Designing a minibinder for a LAGLIDADG homing endonuclease

The target, a homing endonuclease LAGLIDADG domain-containing protein, is represented by: MLSEDYIIGLVDGEGSFYVRLNEDIRRRNKVELKFSVKLRHQDKEILEELQKSFGCGKIYLQKDRRPNHTDCYRFEVNNKKDIAEKVIPFFEKNPPKIQSRKKDFDLFKQIADLSQMTELNMEKINLLKQEMHWGLAVYGKTVRTVGNQ

The starting 93-residue binder is: DELLRELIQDDGEELLELVKDDEVNYSGDPELYRKLAKRAEKAESIQDLFDILYDFARDELGDNEYLEERIKEFFLDVVDDDDEELREYIEER

A model of the two together, with the target as the first chain:
């Protein structure tokens, strides 16, 4: 099992707190929540240790067919129970140290809490999501973020 | 039925967005997606459409497990809860 300090450092560098809003009437999962870490394929063993440390999540091969790029593995927790009971409590006790990552976690937690209510306040959730990654989308770069505004 | 037609016609952009999402899949070959779209237009059932997309991730994108999972998640989110046979089929792929 990985130490808490190691996990904090790994997530500061490579972690992602992901929110996607599905407002199409056909989509039953209106608020998608995911916590993930993606590493190069040769670093899969670290993701296996991360899975053991959280006691949840799955590891997927993710292909990258672009020239001069390597395939990756992605560790992901994507069910709301494990996010609420395992992911969020860990990072409440062990906040990310990089400010942008900590802000993303704080917003992710607020959205996760709202997403568990019987009546979804999608307007508030959308406003919170718009605050995520705002400081990273600067000038002319193709920002490849999930959950575009 | 109407769900199939809506997925192919009106939600074709959402399905393509799922498959082309850089966080899920990095292909770099636009011709693969054009061919996928042509095959998807000819789907005769929801199961057929699912198979076309899932087999694309497996066979054309080198067994991209993350995209395969995202395709399963999408179909399980839109397919009727009462369609137990189709839901089980998707889960067991």
């Amino acid at each position: 099992m990985l130490s808490e300090d190691y996990i904090i450092g790994l997530v500061d560098g490579e972690g992602s707190f992901y929110v996607r809003l599905n407002e199409d009437i056909r989509r039953r999962n209106k608020v998608e929540l995911k916590f993930s870490v993606k590493l190069r394929h040769q670093d899969k063993e670290i993701l296996e240790e991360l899975q053991k440390s959280f006691g949840c999540g799955k590891i997927y091969l993710q292909k990258d067919r672009r020239p001069n790029h390597t395939d990756c593995y992605r560790f992901e927790v994507n069910n709301k129970k494990d996010i609420a009971e395992k992911v969020i409590p860990f990072f409440e006790k062990n906040p990310p140290k990089i400010q942008s990552r900590k802000k993303d976690f704080d917003l992710f937690k607020q959205i996760a809490d709202l997403s568990q209510m019987t009546e979804l306040n999608m307007e508030k959730i959308n406003l919170l999501k718009q605050e995520m990654h705002w400081g990273l989308a600067v000038y002319g770069k193709t920002v490849r973020t999930v959950g575009n505004q | 039925d109407e769900l199939l037609r809506e997925l192919i016609q009106d939600d074709g952009e959402e399905l393509l967005e799922l498959v082309k999402d850089d966080e899920v899949n990095y292909s770099g070959d636009p011709e693969l997606y054009r061919k996928l779209a042509k095959r998807a237009e000819k789907a005769e059932s929801i199961q057929d459409l699912f198979d076309i997309l899932y087999d694309f991730a497996r066979d054309e994108l080198g067994d991209n497990e993350y995209l395969e999972e995202r395709i399963k998640e999408f179909f399980l989110d839109v397919v009727d809860d009462d369609d137990e046979e189709l839901r089980e089929y998707i889960e067991e792929r």

The site is rich in positive charge. Target strands supply R20, K34, K38 and R74, alongside Y60, L61, Q62 and E76, while target loops supply R26 to N29 and K63 to R66. The binder meets them mainly with helix 1, helix 4 and the loop holding its E23 and Y26.

All structures and binding outcomes here are computed, not measured. Each mutant is made from, and compared with, the incumbent, the best design so far. Substitutions always refer to the binder.

Pick the word for the predicted binding of the E17I, S27N, E73N mutant: stronger or weaker? Result: Weaker. On helix 4, E73 has a salt bridge to target K34 and a hydrogen bond to target N78, whereas neutral N73 only grazes N78. Binder I17 and N27 add little, and binder Y26 loses its backbone hydrogen bond to target R65. The missing polar bonds may explain the decline.

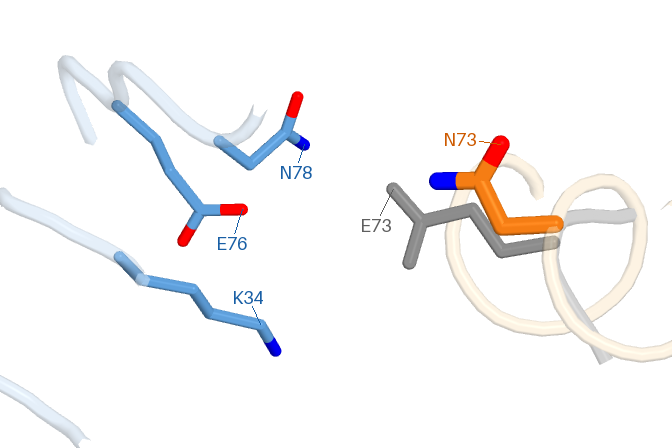
E73N beside target K34, E76 and N78, with the old side chain gray, the new one orange and target residues blue. In every panel, a dashed line is a polar contact in that particular model; the discussion ignores those that don't recur across predictions.

Would the D11L, N64D mutant be expected to bind better or worse than the incumbent? Result: Better. In the loop before helix 4, binder D64 keeps the asparagine's packing on target K63, adds a hydrogen bond to its backbone and reaches target Q62. On helix 1, L11 gives up a salt bridge to target R26 but removes a like charge near target D24. Either change could help, and both are carried forward.

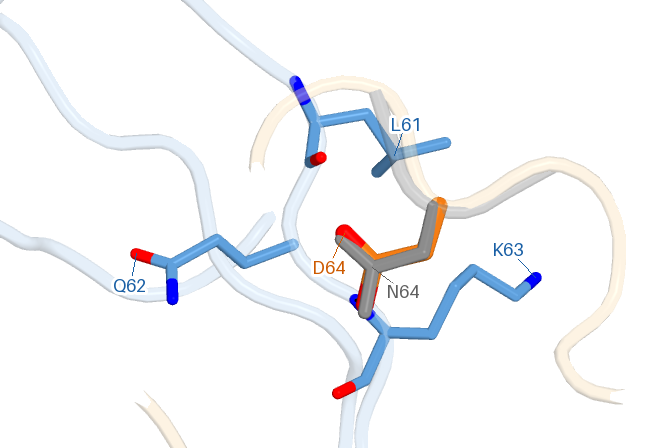
N64D with target L61, Q62 and K63.

True or false: F74H with V79A would cost some predicted binding. Result: True, binding is lost. On helix 4, H74 packs on target R27 as the phenylalanine does and adds a hydrogen bond. Binder A79 keeps the backbone bond to target R28. These contacts do not explain the loss.

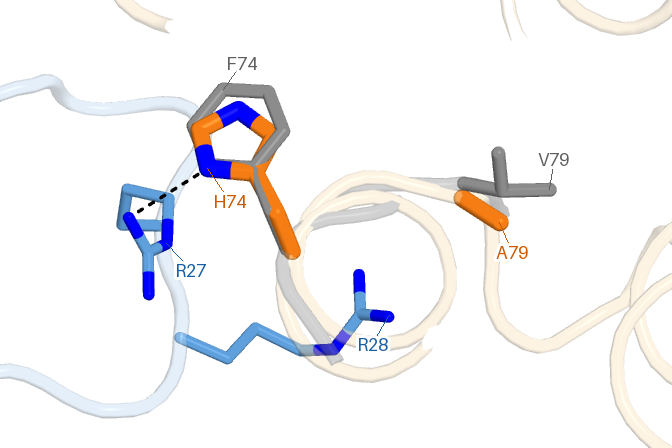
F74H and V79A with target R27 and R28.

Could V24Y, L32E and L61D loosen the binder's modelled grip? Result: No, it stays about as before. On helix 2, binder E32 replaces packing on target R65 with a salt bridge, while on helix 3, binder D61 gives up packing on that arginine. Binder Y24 only brushes target Y18 and R74. Gains and losses may cancel, and the incumbent stays.

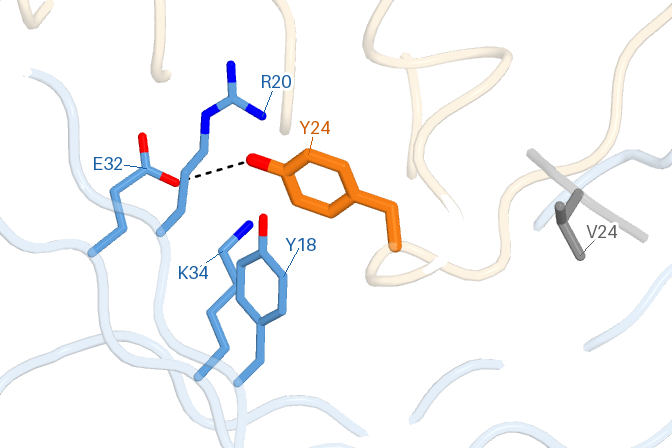
V24Y near target Y18, R20, E32 and K34, with the old binder laid onto the new pose.

Consider L61M with R70K. Does the pair raise, lower or preserve predicted binding? Result: It raises it. On helix 4, K70 forms a salt bridge with target E76 in place of the arginine's bridge to target E32, still near the like charge of target K34. Binder M61 packs on target R65 as leucine does. Binder Y26 gains a hydrogen bond to target K38, though binder E73 loses its bridge to target K34. The shorter lysine may fit better, but its effect is not isolated. Both substitutions join the incumbent.

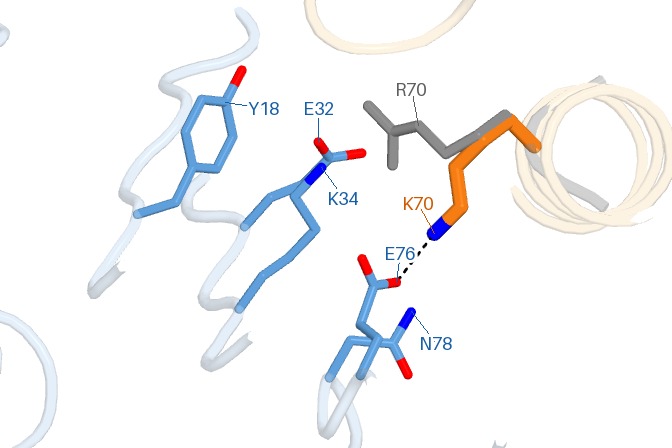
R70K among target Y18, E32, K34, E76 and N78.

Is predicted binding stronger or weaker with L32A, E69Q and D77E? Result: Weaker. On helix 4, Q69 still packs on target Y60, and E77 reproduces the aspartate's contacts with target R27, R28 and N29. Binder A32 loses only a light touch on target R65. The cost may be indirect, since binder D21 and E23 lose salt bridges to target R20 and R74, respectively.

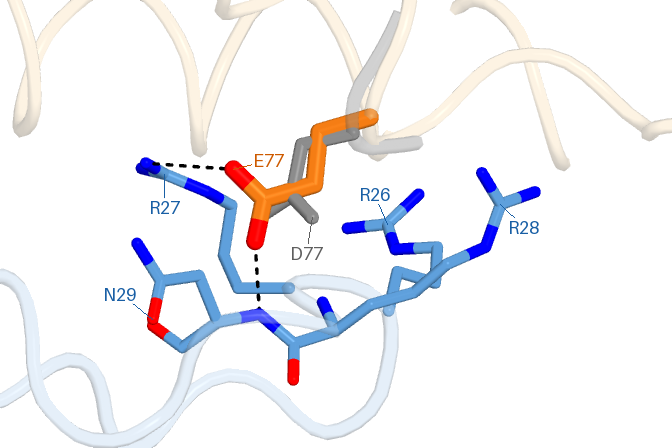
D77E with target R26, R27, R28 and N29.

Should the Y26W, K70R, V78F mutant bind better or worse in the model? Result: Far worse. Binder Y26 hydrogen-bonds to target K38 and the backbone of target R65, and packs on target Q62, D64 and R66. W26 holds no steady contact, perhaps because its larger ring, lacking the hydroxyl, fits poorly. Binder R70 also trades target E76 for target E32, and the added packing of binder F78 on target R26 does not compensate.

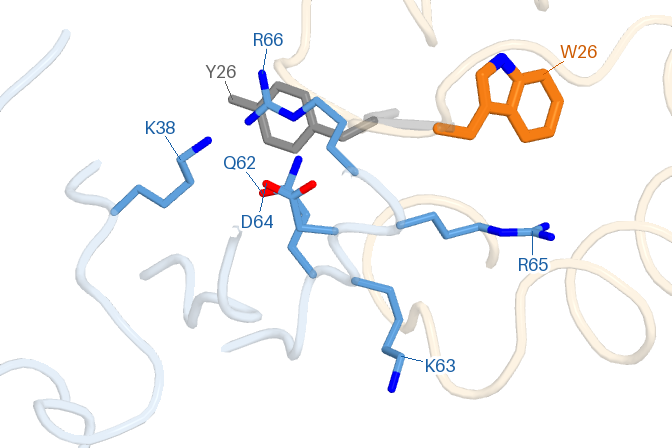
Y26W with target K38 and Q62 through R66.

True or false: M61L with D63Y is predicted to cost binding. Result: True. Binder L61 exchanges packing on target R65 for a backbone hydrogen bond, and loop residue Y63 barely meets the target. Elsewhere, binder E60 loses its backbone bond to target R65 and binder Y26 stops packing on target K38, suggesting a subtle rearrangement.

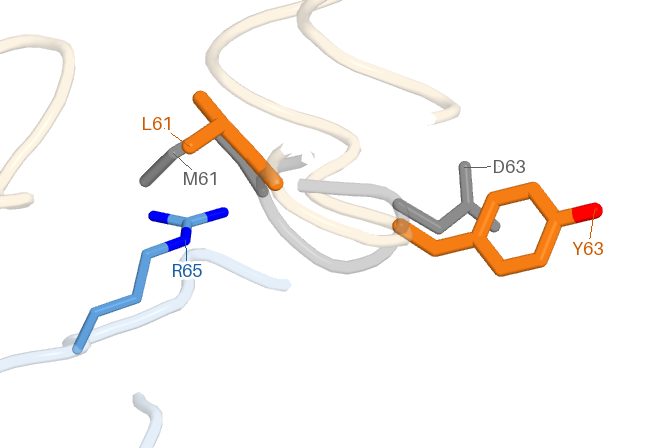
M61L and D63Y near target R65.

Could E65P with F74L cost some of the predicted grip? Result: Yes, the grip loosens. At the start of helix 4, E65 packs on target Y60 and hydrogen-bonds to the backbone of target L61. Proline, which has no backbone NH, loses that bonding and packs on target L61 and K63 instead. Binder L74 still packs on target R27, so the broken strand pairing is the likelier cause.

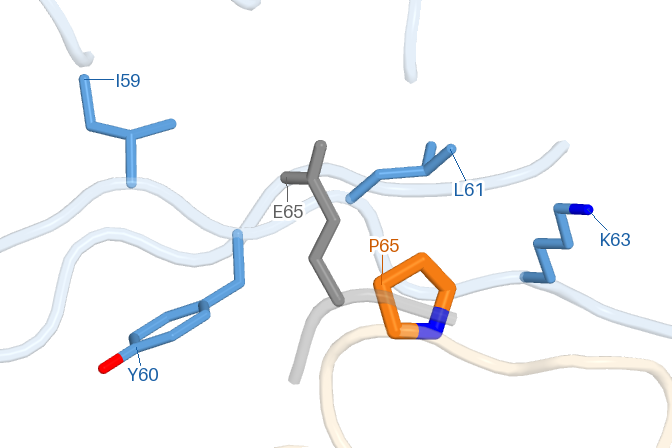
E65P with target I59, Y60, L61 and K63.

Consider L32Q with D64M. Does modelled binding rise, fall or hold? Result: It falls. Binder M64 only skims target K63, losing the aspartate's hydrogen bond and its packing on target Q62. Binder Q32 loses a faint contact with target R65. This is consistent with a short, polar side chain suiting position 64.

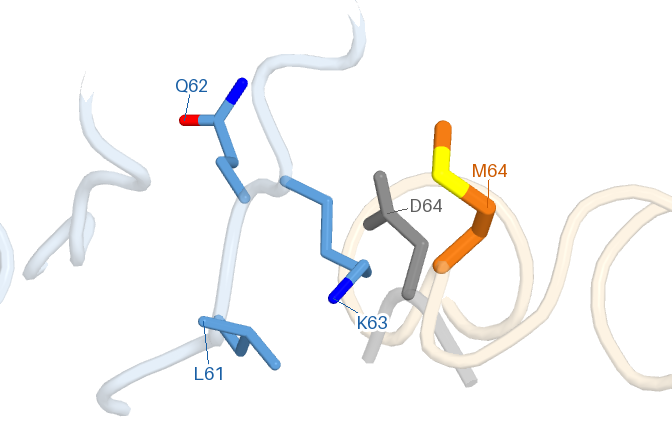
D64M with target L61, Q62 and K63.

Stronger or weaker: which describes predicted binding with E23K, Y66F and D81S? Result: Far weaker. Binder K23 brings positive charge to a basic patch and loses the glutamate's salt bridges to target K34 and R74. On helix 4, F66 keeps most of the tyrosine's packing but, without the hydroxyl, drops hydrogen bonds to target K34 and E76. Binder S81 forfeits a salt bridge to target R28. Each loss could contribute.

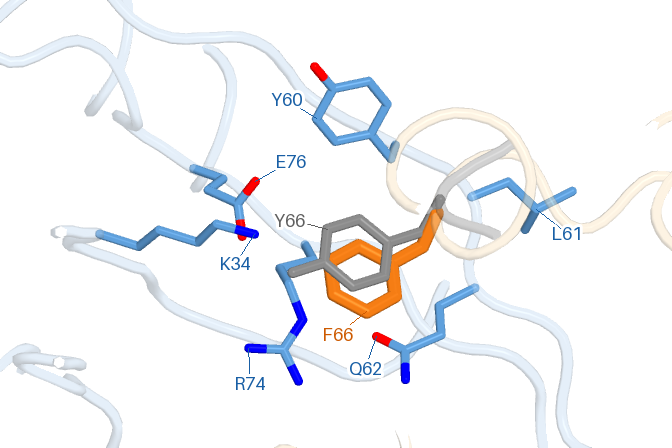
Y66F among target K34, Y60, L61, Q62, R74 and E76.

Would E14K with M61L be expected to bind better or worse? Result: Neither; about the same. On helix 1, E14 is attracted to target R27 and repelled by target D24, while K14 is attracted to D24 and repelled by target R26. This mixed patch seems to accept either charge. Binder L61 still packs on target R65, and the incumbent stays.

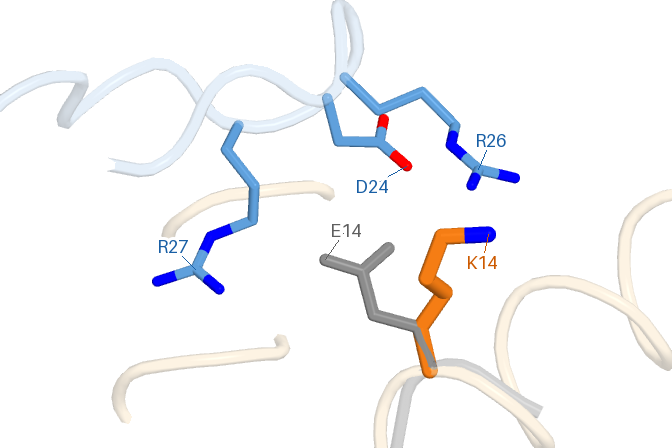
E14K with target D24, R26 and R27.

True or false: K70A with D77W would reduce predicted binding. Result: True, and by a lot. The mutant has no reliable pose, so its contacts are unknown. It removes binder K70's salt bridge to target E76 and replaces binder D77, which bridges to target R27 and hydrogen-bonds to the backbone of target R28 and N29. A bulky tryptophan may not fit that loop.

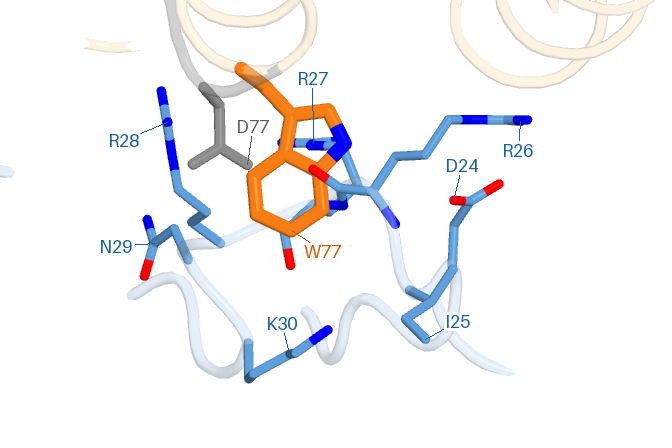
D77W beside target D24 through K30, with the mutant laid onto the incumbent's pose.

Could E23W with R87D weaken the computed grip? Result: Yes, it loosens. The pose shifts, and binder W23 only grazes target R66, leaving the glutamate's partners, target Y18, K34 and R74. On helix 5, D87 removes a like charge near target R28 but gains no steady contact. The displacement at position 23 probably matters more.

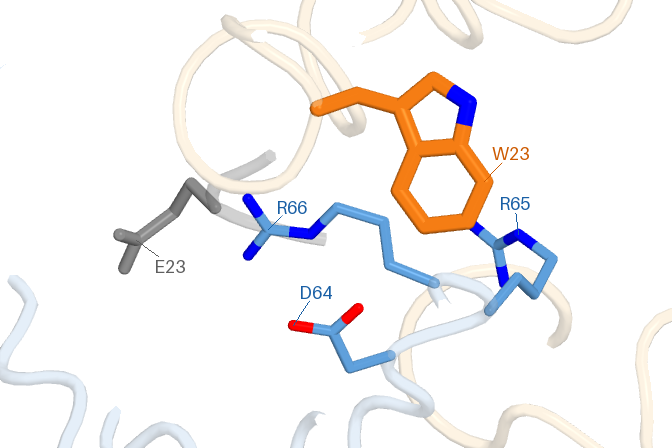
E23W near target D64, R65 and R66, with the old binder laid onto the new pose.

Consider L11I, E23H and N25T. Do they raise, lower or preserve predicted binding? Result: They roughly preserve it, so the incumbent stays. Binder I11 packs on target R26 as the incumbent's leucine does, and binder T25 keeps a light touch on target Q62. Binder H23 loses the salt bridges but keeps packing on target Y18 and a backbone bond to target R74. Staying seated here may count for more than negative charge.

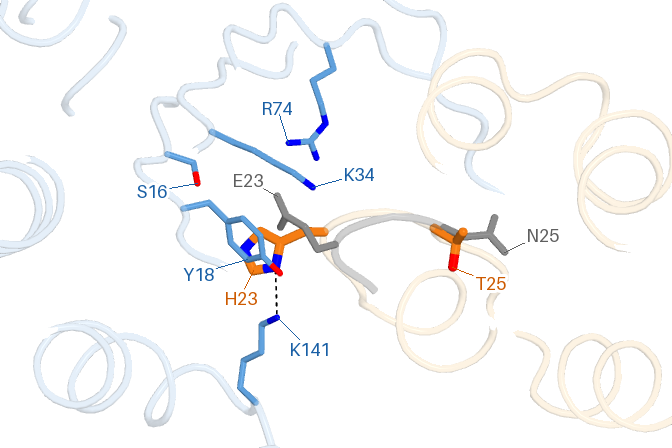
E23H and N25T with target S16, Y18, K34, R74 and K141.

Is the L53G, E60D, M61L mutant predicted to bind more strongly or more weakly? Result: More strongly. All three lie on helix 3. Position 53 has no steady target contact before or after, binder D60 loses the glutamate's backbone bond to target R65, and binder L61 touches that arginine only lightly. The contacts leave the gain unexplained. All three substitutions are kept.

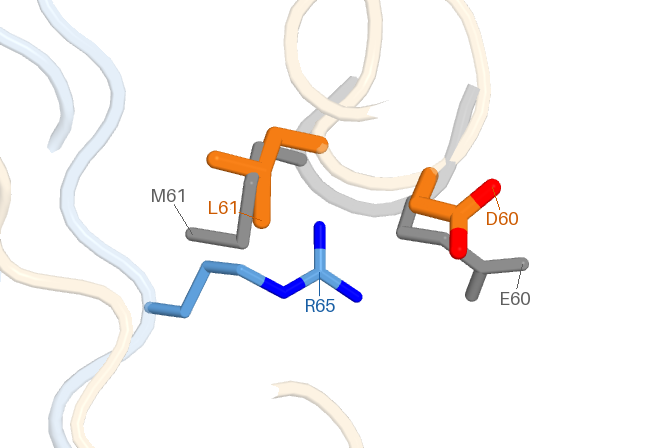
M61L and E60D near target R65.

This mutant is the overall best, predicted to bind far better than the start through a confidently modelled interface. It carries D11L, L53G, E60D, N64D and R70K, with position 61 back to leucine.

Its sequence is: DELLRELIQDLGEELLELVKDDEVNYSGDPELYRKLAKRAEKAESIQDLFDIGYDFARDDLGDDEYLEEKIKEFFLDVVDDDDEELREYIEER

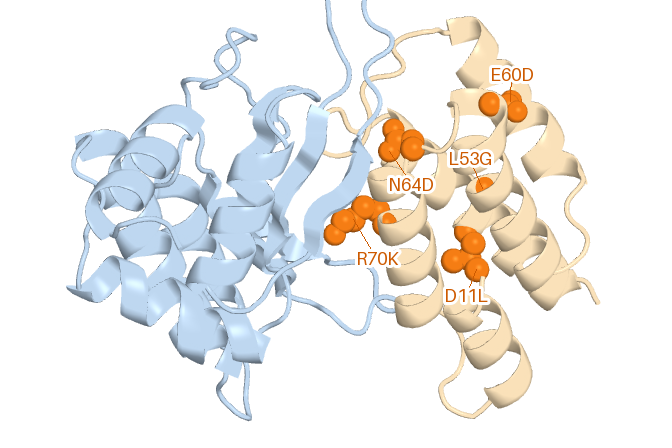
The final complex, with the target pale blue, the binder pale orange and side chains that differ from the start as orange spheres.

Because substitutions come in groups, preferences at single positions are inferences. Along the target strand around L61, the predictions favor a short, polar binder D64, backbone pairing through binder E65 and Y66, and a tyrosine hydroxyl at 66 reaching target K34 and E76, with binder K70 bridging to the latter. They favor binder Y26 against target K38 and R65, and glutamate or histidine at 23 against target Y18 and R74. At the target's R26 to N29 loop, they favor acidic binder D77 and D81, with F74 packing on target R27.

Binder positions 14 and 61 appear more tolerant. The predictions argue against tryptophan at 23, 26 or 77, lysine at 23, methionine at 64 and proline at 65, and against stripping polar groups from 66, 70 or 73.